Interviewer: An arginine stands out at this site, on a strand leading into a loop with two consecutive prolines. It belongs to our target, a winged helix-turn-helix transcriptional regulator from Corynebacterium.

The target sequence is: MIKPVQLVVPHVDHNTSTEQAHEADNHGAPAGFSWDPFSRNCLSRDLFDTIGDKWAMLILLSIEDGPLRNGEIRDRVQGISPKMLNQRLGVLVEDGLVTRTSHHTVPPRVDYELTELGESVIEPVKGVYEWTISHMHKVMAFREQTPKAS

The starting design, an 85-residue minibinder, is: SREEVKEVSREALEELSPDNEEQFAEDLWTIAMDVERDAAGTSVEEDARRLRELAEEIWDAIVRGRGDPEEAKARLRAFIDEYLA

The two are predicted to dock like this:
């Protein structure tokens, strides 16, 4: 019997006990430190900035269902410049949210795909996306108001 | 657009590194193809095509060893200098 293709899933095989879940208050920060995006000196702010960028959010959502090439992402994320797309993809790859795969063809074919970590952020990002869609009419109504006018 | 051609060209020169030259050449060619697609029918179409051709030459020199990588990079530098003047 031929075994199916095994997905390479990054995993952290440290400890699955409730004690590790309890220690998640520190989330692996160095001793005496906590991850705190409110602090401008904390490295966790870099990840917060990455995820909080509208282009990064749209890119992540565009590849939710499988790998896409640079041009395919750009077609879905209307208005993103080629420079901005490449820059954001670079950051997403560097942060381990996206995998870049070169097929070494001529002309080049490069695919971008979510990692397991990238998949884990889709739900919160999709939540922002869906909140926007469902509440935009309220924002529009407010924008059309003027102070003391009806 | 003209600004996109300038941006991609400038970044190409700033990001070249011996440690990631192949990935850079792939990215440059990929981006240049997108820029050329956007430039079709505009006043910068010919310049965008030149950028894509230069990106292809750089890739060919670096990845396939066809031609001299330094000459290919120099042609990109000359293109950028013409555009910035």

How do they meet?

Designer: All structures and binding effects here come from computation, and none is measured in a laboratory. That arginine is the target's Arg100, which forms salt bridges with Glu26 and Asp27 on the binder's second helix. Along the same helix, Trp29 and Met33 lie against the target loop holding Val106, Pro107 and Pro108, while Arg37 and Asp38 pair with the target's Asp75 and Arg74. The binder's first helix reaches the target's Pro82 and Lys83. Each mutant is compared with the template, meaning the best design so far.

Interviewer: What does Thr30 to Val do, on the binder's second helix?

Designer: It ranks higher and becomes the template. Threonine only grazes the target's Asn70 and Pro108, whereas valine rests against both, and the binder's Val8 gains contact with the target's Pro82. Trading a hydroxyl for a methyl keeps the shape while probably offering a better surface to the proline ring.

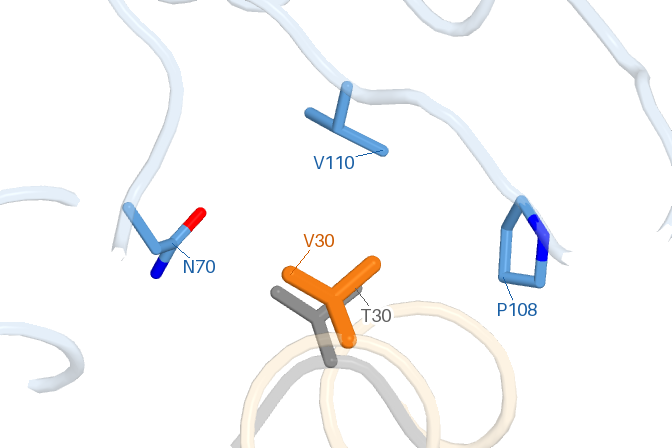
Thr30 to Val near the target's Asn70, Pro108 and Val110, with the old side chain gray, the new one orange and target residues blue. In every panel, a dashed line is a polar contact in that particular model; a bond that most other predictions lack is treated as absent in the text.

Interviewer: And Val35 to Leu, on the same helix?

Designer: The ranking is essentially unchanged, so valine stays. The longer leucine settles against the target's Pro82, which valine hardly reaches, but the added contact brings no predicted advantage.

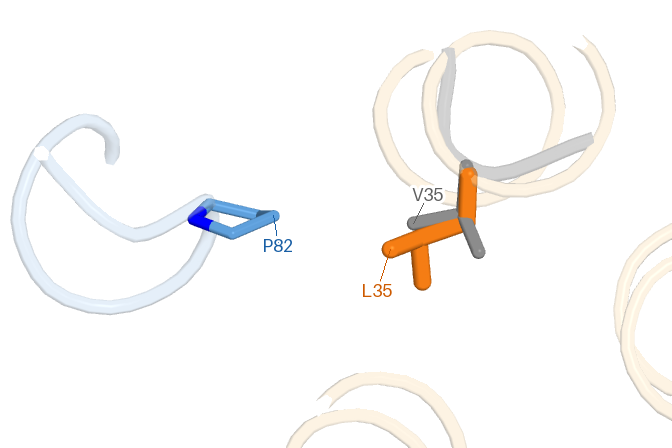
Val35 to Leu beside the target's Pro82.

Interviewer: What about Glu4 to Trp, Glu15 to Ser and Arg37 to Tyr together?

Designer: That mutant ranks far lower, and no reliable binding arrangement emerges. In the template, Glu4 pairs with the target's Arg74, and Glu15, in a binder loop, brushes the target's Asn86. Arg37 pairs with the target's Asp75, though it also lies near the like-charged Arg74. Removing those salt bridges may be the problem, but no single mutation can be blamed.

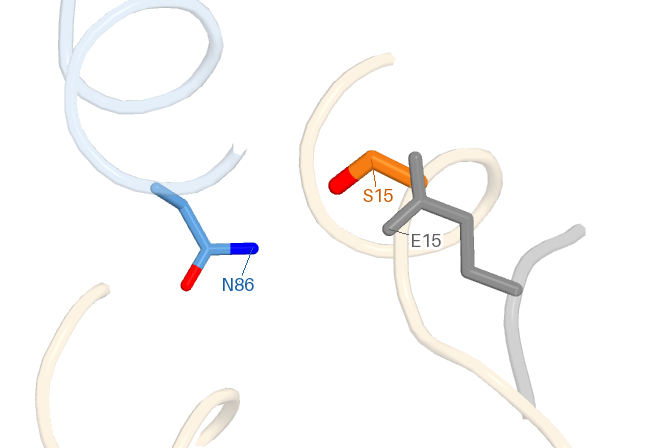
Glu15 to Ser near the target's Asn86, with the mutant laid onto the template's pose.

Interviewer: How does Asp27 to Asn fare?

Designer: It ranks about level, and the template is kept. The salt bridge to the target's Arg100 becomes a hydrogen bond, suggesting that a neutral polar group can serve here. Elsewhere, the binder's Val35 replaces Val8 against the target's Pro82, and its Glu4 loses the target's Arg74.

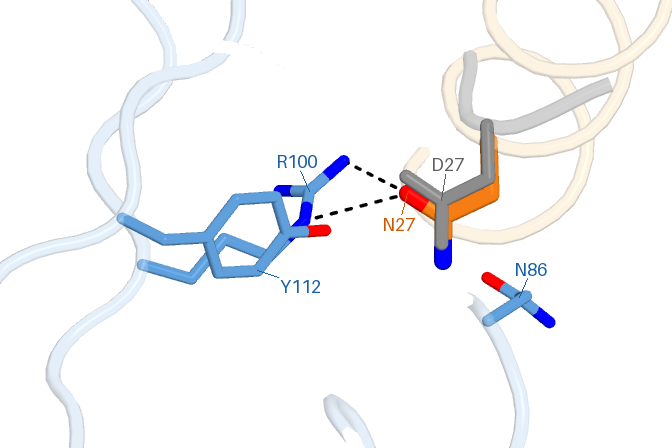
Asp27 to Asn with the target's Asn86, Arg100 and Tyr112.

Interviewer: Suppose the binder's Met33 goes to Phe.

Designer: That is expected to hurt, so methionine remains. It lies across the target's Pro107 and Pro108, while the phenylalanine mutant cannot be placed with confidence. Aromatic rings often suit prolines, but this spot may need a flexible chain that can bend around them.

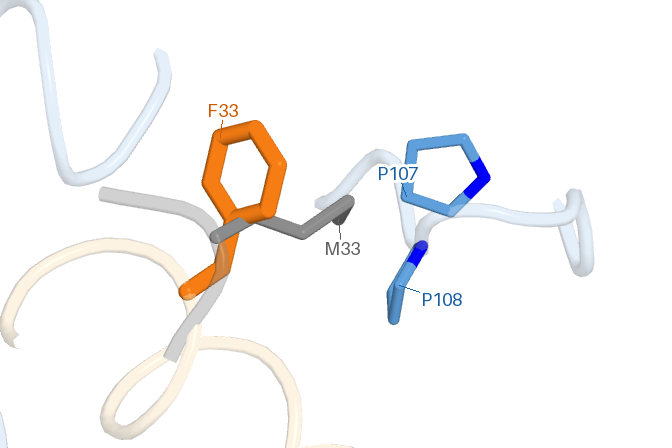
Met33 to Phe by the target's Pro107 and Pro108.

Interviewer: What happens with Asp27 to Val?

Designer: Binding is predicted to be much worse, and the mutation is dropped. Aspartate's salt bridge with the target's Arg100 is impossible for valine, and the modelled complex becomes uncertain. Since asparagine is tolerated, I infer that the position needs a hydrogen-bond acceptor more than a charge. Valine's branching may also suit the helix less well.

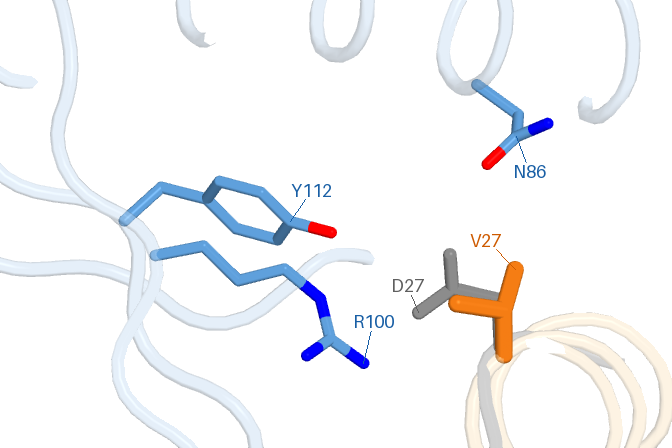
Asp27 to Val with the target's Asn86, Arg100 and Tyr112.

Interviewer: And its neighbour, Glu26 to Lys?

Designer: This ranks far below the template. Glutamate forms a salt bridge with the target's Arg100, hydrogen bonds to Ser102 and rests on Pro108 and Val110. Lysine would put a positive charge beside that arginine, which plausibly explains why the mutant has no dependable placement.

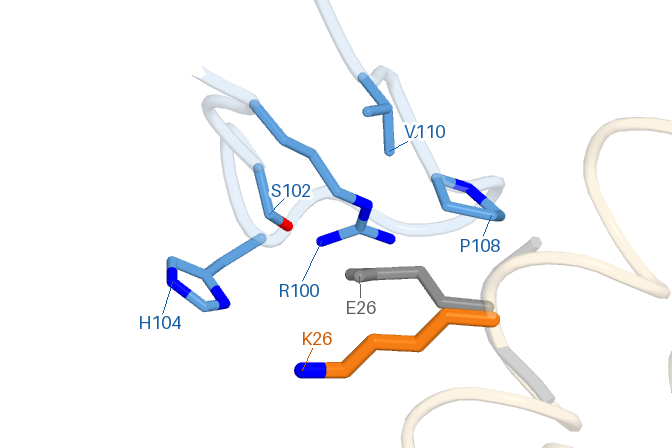
Glu26 to Lys, laid onto the template's pose, among the target's Arg100, Ser102, His104, Pro108 and Val110.

Interviewer: What comes of Val5 to Ile, in the binder's first helix?

Designer: It is expected to help, and the template now carries it along with Val30. Neither side chain keeps steady contact with the target. Nearby, the binder's Val35 takes over from Val8 against the target's Pro82, and its Glu4 lets go of the target's Arg74. Those shifts also accompany Asp27 to Asn, so they don't explain the gain. Better packing within the binder is one possibility.

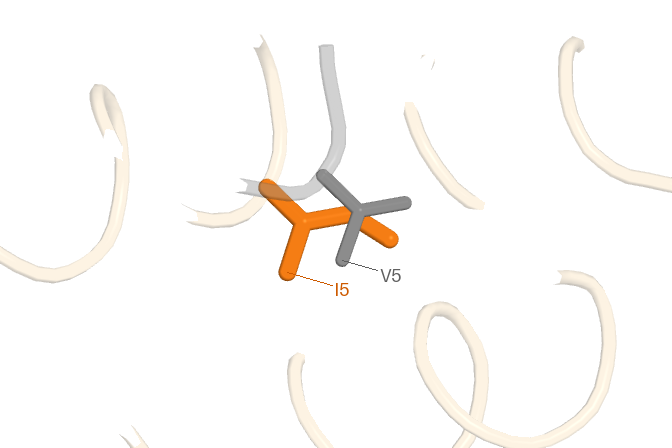
Val5 to Ile, with no target residue near enough to draw.

Interviewer: How about combining Ser17 to Pro, Trp59 to Tyr and Ile80 to Val?

Designer: The mutant is predicted to bind far better, and all three mutations enter the template. On the third helix, Tyr59 keeps tryptophan's contact with the target's Val106 and adds Pro108. Position 17, in a loop, and position 80, in the fourth helix, have no lasting target contact before or after. The binder also gains a hydrogen bond from Glu4 to the backbone of the target's Lys83, a salt bridge from Glu11 to that lysine, and a hydrogen bond from Glu22 to the target's His104. Tyrosine may fit the target's loop better, and proline may stiffen the binder's, but the credit belongs to the set.

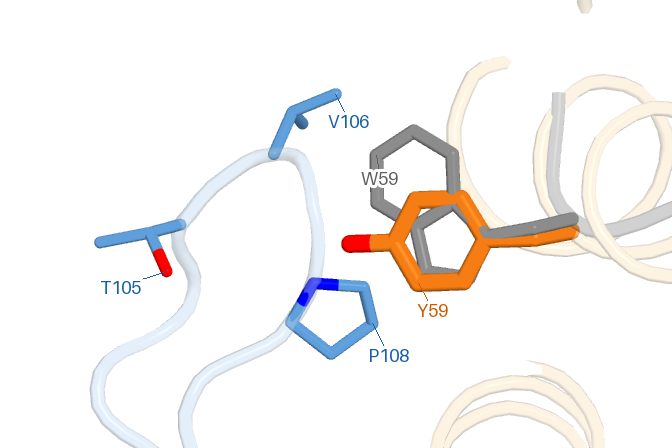
Trp59 to Tyr beside the target's Thr105, Val106 and Pro108.

Interviewer: What does Arg64 to Asn do, on the third helix?

Designer: It ranks lower, so arginine stays. Arg64 leans on the target's Val106, and the shorter asparagine has no stable contact. The binder's Glu4 also loses its backbone hydrogen bond to the target's Lys83. Arginine's length probably matters here, since its carbon chain can cover a nonpolar neighbour.

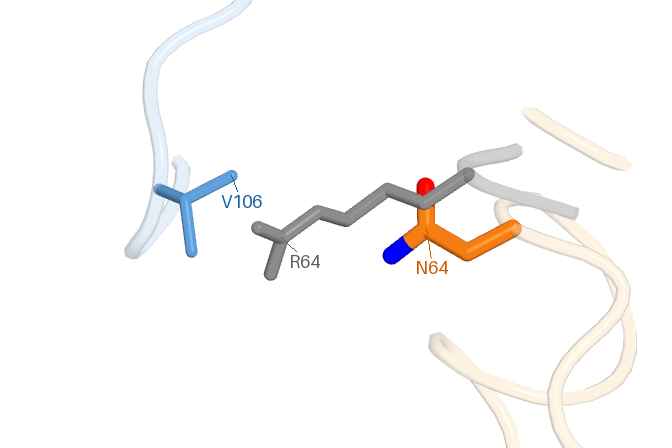
Arg64 to Asn near the target's Val106.

Interviewer: And Gln23 to Met, Glu26 to His and Arg37 to Ile at once?

Designer: Together they are expected to hurt badly, and none is kept. In the template, Gln23 lies against the target's Arg100, Glu26 engages Arg100, Ser102 and Pro108, and Arg37 pairs with Asp75. The mutant's position is too uncertain to assign contacts. It removes charged partners at both ends of the second helix, though each mutation's share is unknown.

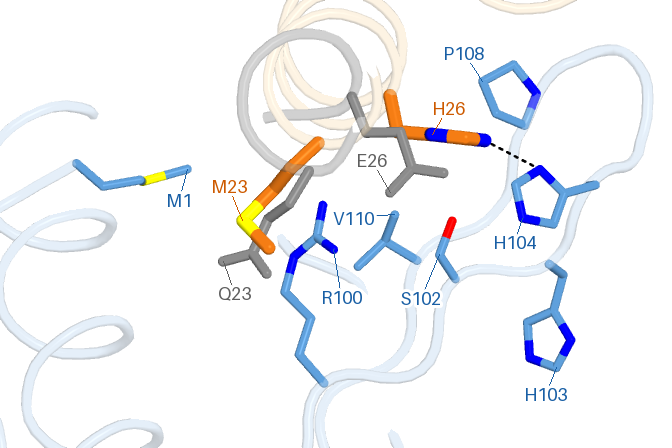
Glu26 to His and Gln23 to Met near the target's Arg100, Ser102, His104 and Pro108.

Interviewer: What about Glu26 to Met alone?

Designer: It ranks much lower, leaving glutamate in place. Methionine nestles against the target's Ser102, His104 and Pro108, but gives up the Arg100 salt bridge and the Ser102 hydrogen bond. The binder's Tyr59 gains hydrogen bonds to the backbone of the target's His104 and Thr105, and its Val63 touches His104, while its Glu4 loses the bond to the target's Lys83. The new contacts apparently cannot replace the carboxylate, whose loss is common to lysine, histidine and methionine here.

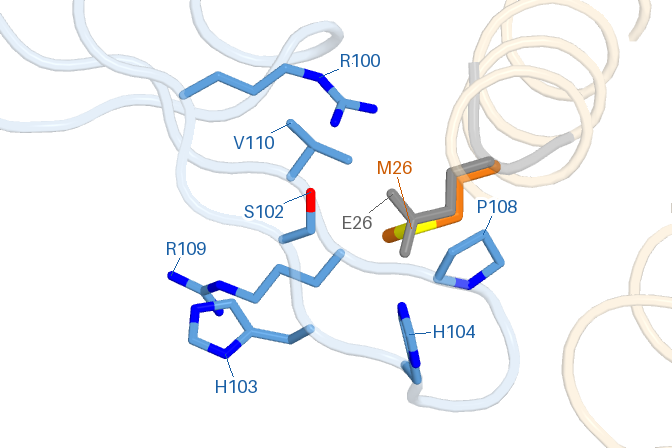
Glu26 to Met among the target's Arg100, Ser102, His104 and Pro108.

Interviewer: How does the binder's Tyr83 to Arg compare?

Designer: It ranks about the same and is not adopted. Neither residue at this fourth-helix position holds a contact with the target, which may be why such different chemistry is tolerated.

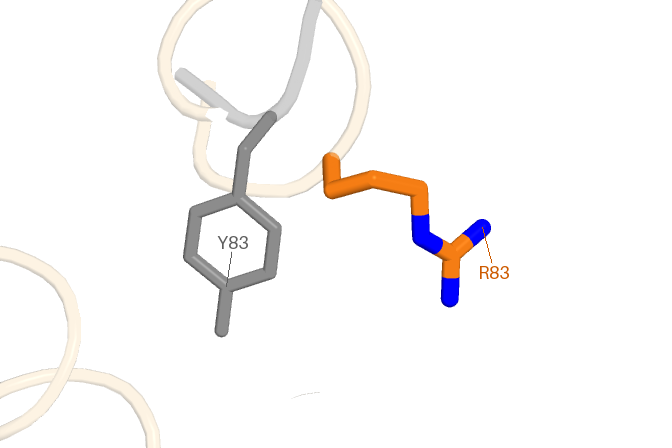
The binder's Tyr83 to Arg, with no target residue within drawing range.

Interviewer: And Glu57 to Asp, on the third helix?

Designer: Predicted binding hardly moves, so the template stands. The mutation shortens the side chain and keeps its charge, at a position that engages the target in neither form.

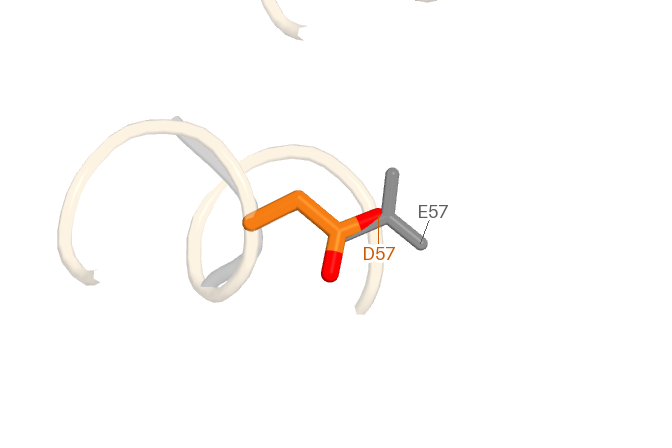
Glu57 to Asp, with no target residue close enough to show.

Interviewer: What is the effect of Glu11 to Ala, on the first helix?

Designer: That mutant is predicted to bind worse and is set aside. Alanine still touches the target's Lys83 but cannot form glutamate's salt bridge. The neighbours rearrange, with the binder's Glu4 moving from the target's Lys83 backbone to Arg74, Glu7 bonding to the target's Ser81, and Asp34 leaving the target's Pro82 for the Gly71 backbone. These seem not to make up for the lost charge pair.

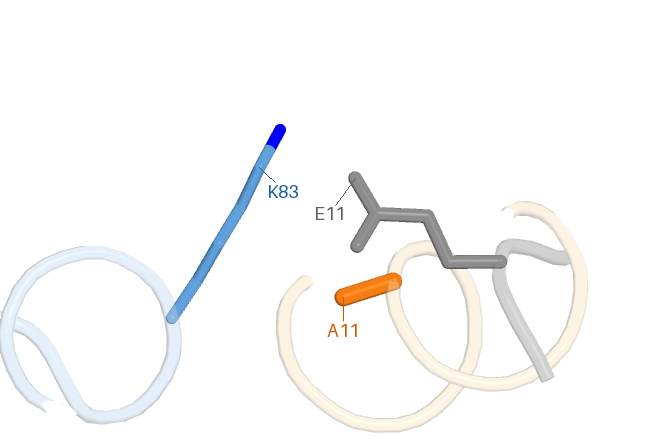
Glu11 to Ala beside the target's Lys83.

Interviewer: Back on the second helix, what does Asp38 to Gln do?

Designer: It ranks alongside the template, which keeps aspartate. Glutamine replaces the salt bridge to the target's Arg74 with a hydrogen bond, and the binder's Glu4 switches from the target's Lys83 to that arginine. The binder's Val8 replaces Asp34 and Val35 against the target's Pro82, and Asp34 nears the target's like-charged Asp75. A neutral polar partner appears sufficient, as at binder position 27.

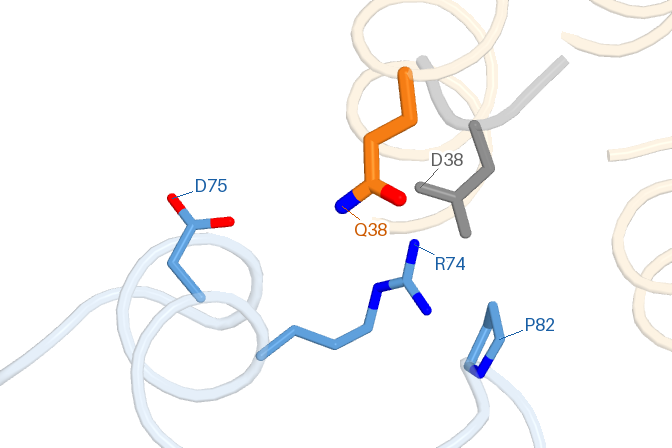
Asp38 to Gln with the target's Arg74, Asp75 and Pro82.

Interviewer: What about Trp29 to Leu?

Designer: Much worse binding is predicted, so tryptophan stays. Its broad ring spans the target's Val106, Pro107 and Pro108, while leucine reaches only Pro108. The binder's Glu4 and Glu11 lose their polar links to the target's Lys83, and its Glu22 loses His104, although the first helix picks up the target's Arg74, Ser81 and Pro82. The large ring probably helps seat the whole binder.

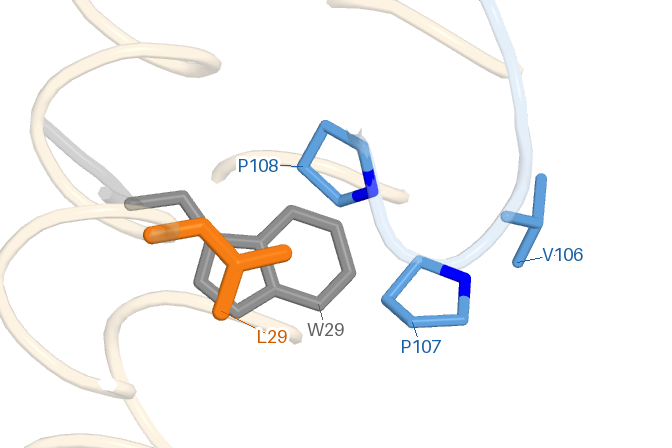
Trp29 to Leu against the target's Val106, Pro107 and Pro108.

Interviewer: And Asp38 to Ala?

Designer: It ranks lower and is not carried forward. Alanine loses the target's Arg74 and finds no other partner. The binder's Glu4 turns to that arginine, Val8 replaces Asp34 on the target's Pro82, Asp34 meets the target's Gly71, and the polar links to the target's Lys83 disappear. Given that glutamine is tolerated, the likely requirement is a polar side chain that reaches Arg74.

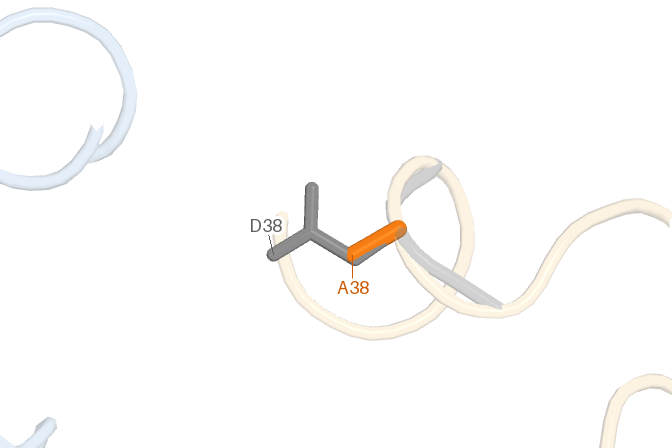
Asp38 to Ala, with the template laid onto the mutant's pose and no target residue near enough to draw.

Interviewer: Which design comes out best overall?

Designer: The one carrying Val5 to Ile, Ser17 to Pro, Thr30 to Val, Trp59 to Tyr and Ile80 to Val. It ranks far higher than the start, and its interface is predicted with confidence.

Its sequence is: SREEIKEVSREALEELPPDNEEQFAEDLWVIAMDVERDAAGTSVEEDARRLRELAEEIYDAIVRGRGDPEEAKARLRAFVDEYLA

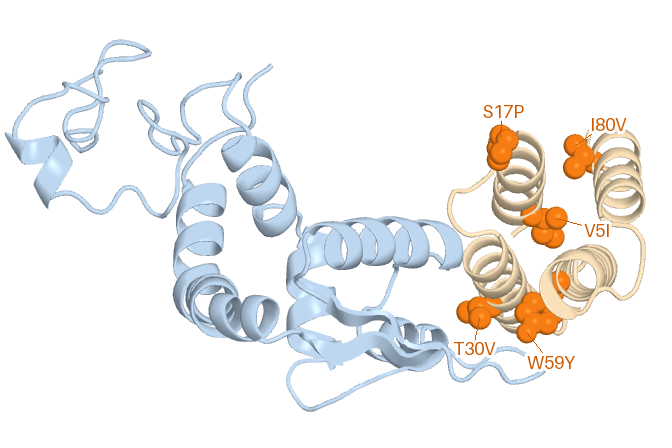
The whole final complex, with the target pale blue, the binder pale orange and side chains that differ from the start as orange spheres.

Interviewer: So what does this target want from a binder?

Designer: The predictions favor polar partners for its positive residues and close cover for its proline loop. The target's Arg100 is best met by glutamate at binder position 26, which also reaches Ser102, and by aspartate or asparagine at 27. Its Arg74 accepts aspartate or glutamine at binder position 38, and its Lys83 favors glutamate at 11.

For the target's Val106, Pro107 and Pro108, the binder does best with a broad tryptophan at 29, a flexible methionine at 33 and a long arginine at 64. Valine at 30 suits the target's Asn70 and Pro108. The binder's Tyr59 also lies on the loop, though its benefit is seen only together with Pro17 and Val80, and Ile5 is favored without steady target contact.

The predictions argue against positive or nonpolar residues at binder position 26, small nonpolar ones at 11, 27 and 38, shorter side chains at 29 and 64, and a rigid ring at 33. Above all, they favor keeping the polar bonds to Arg100 over trading them for extra packing.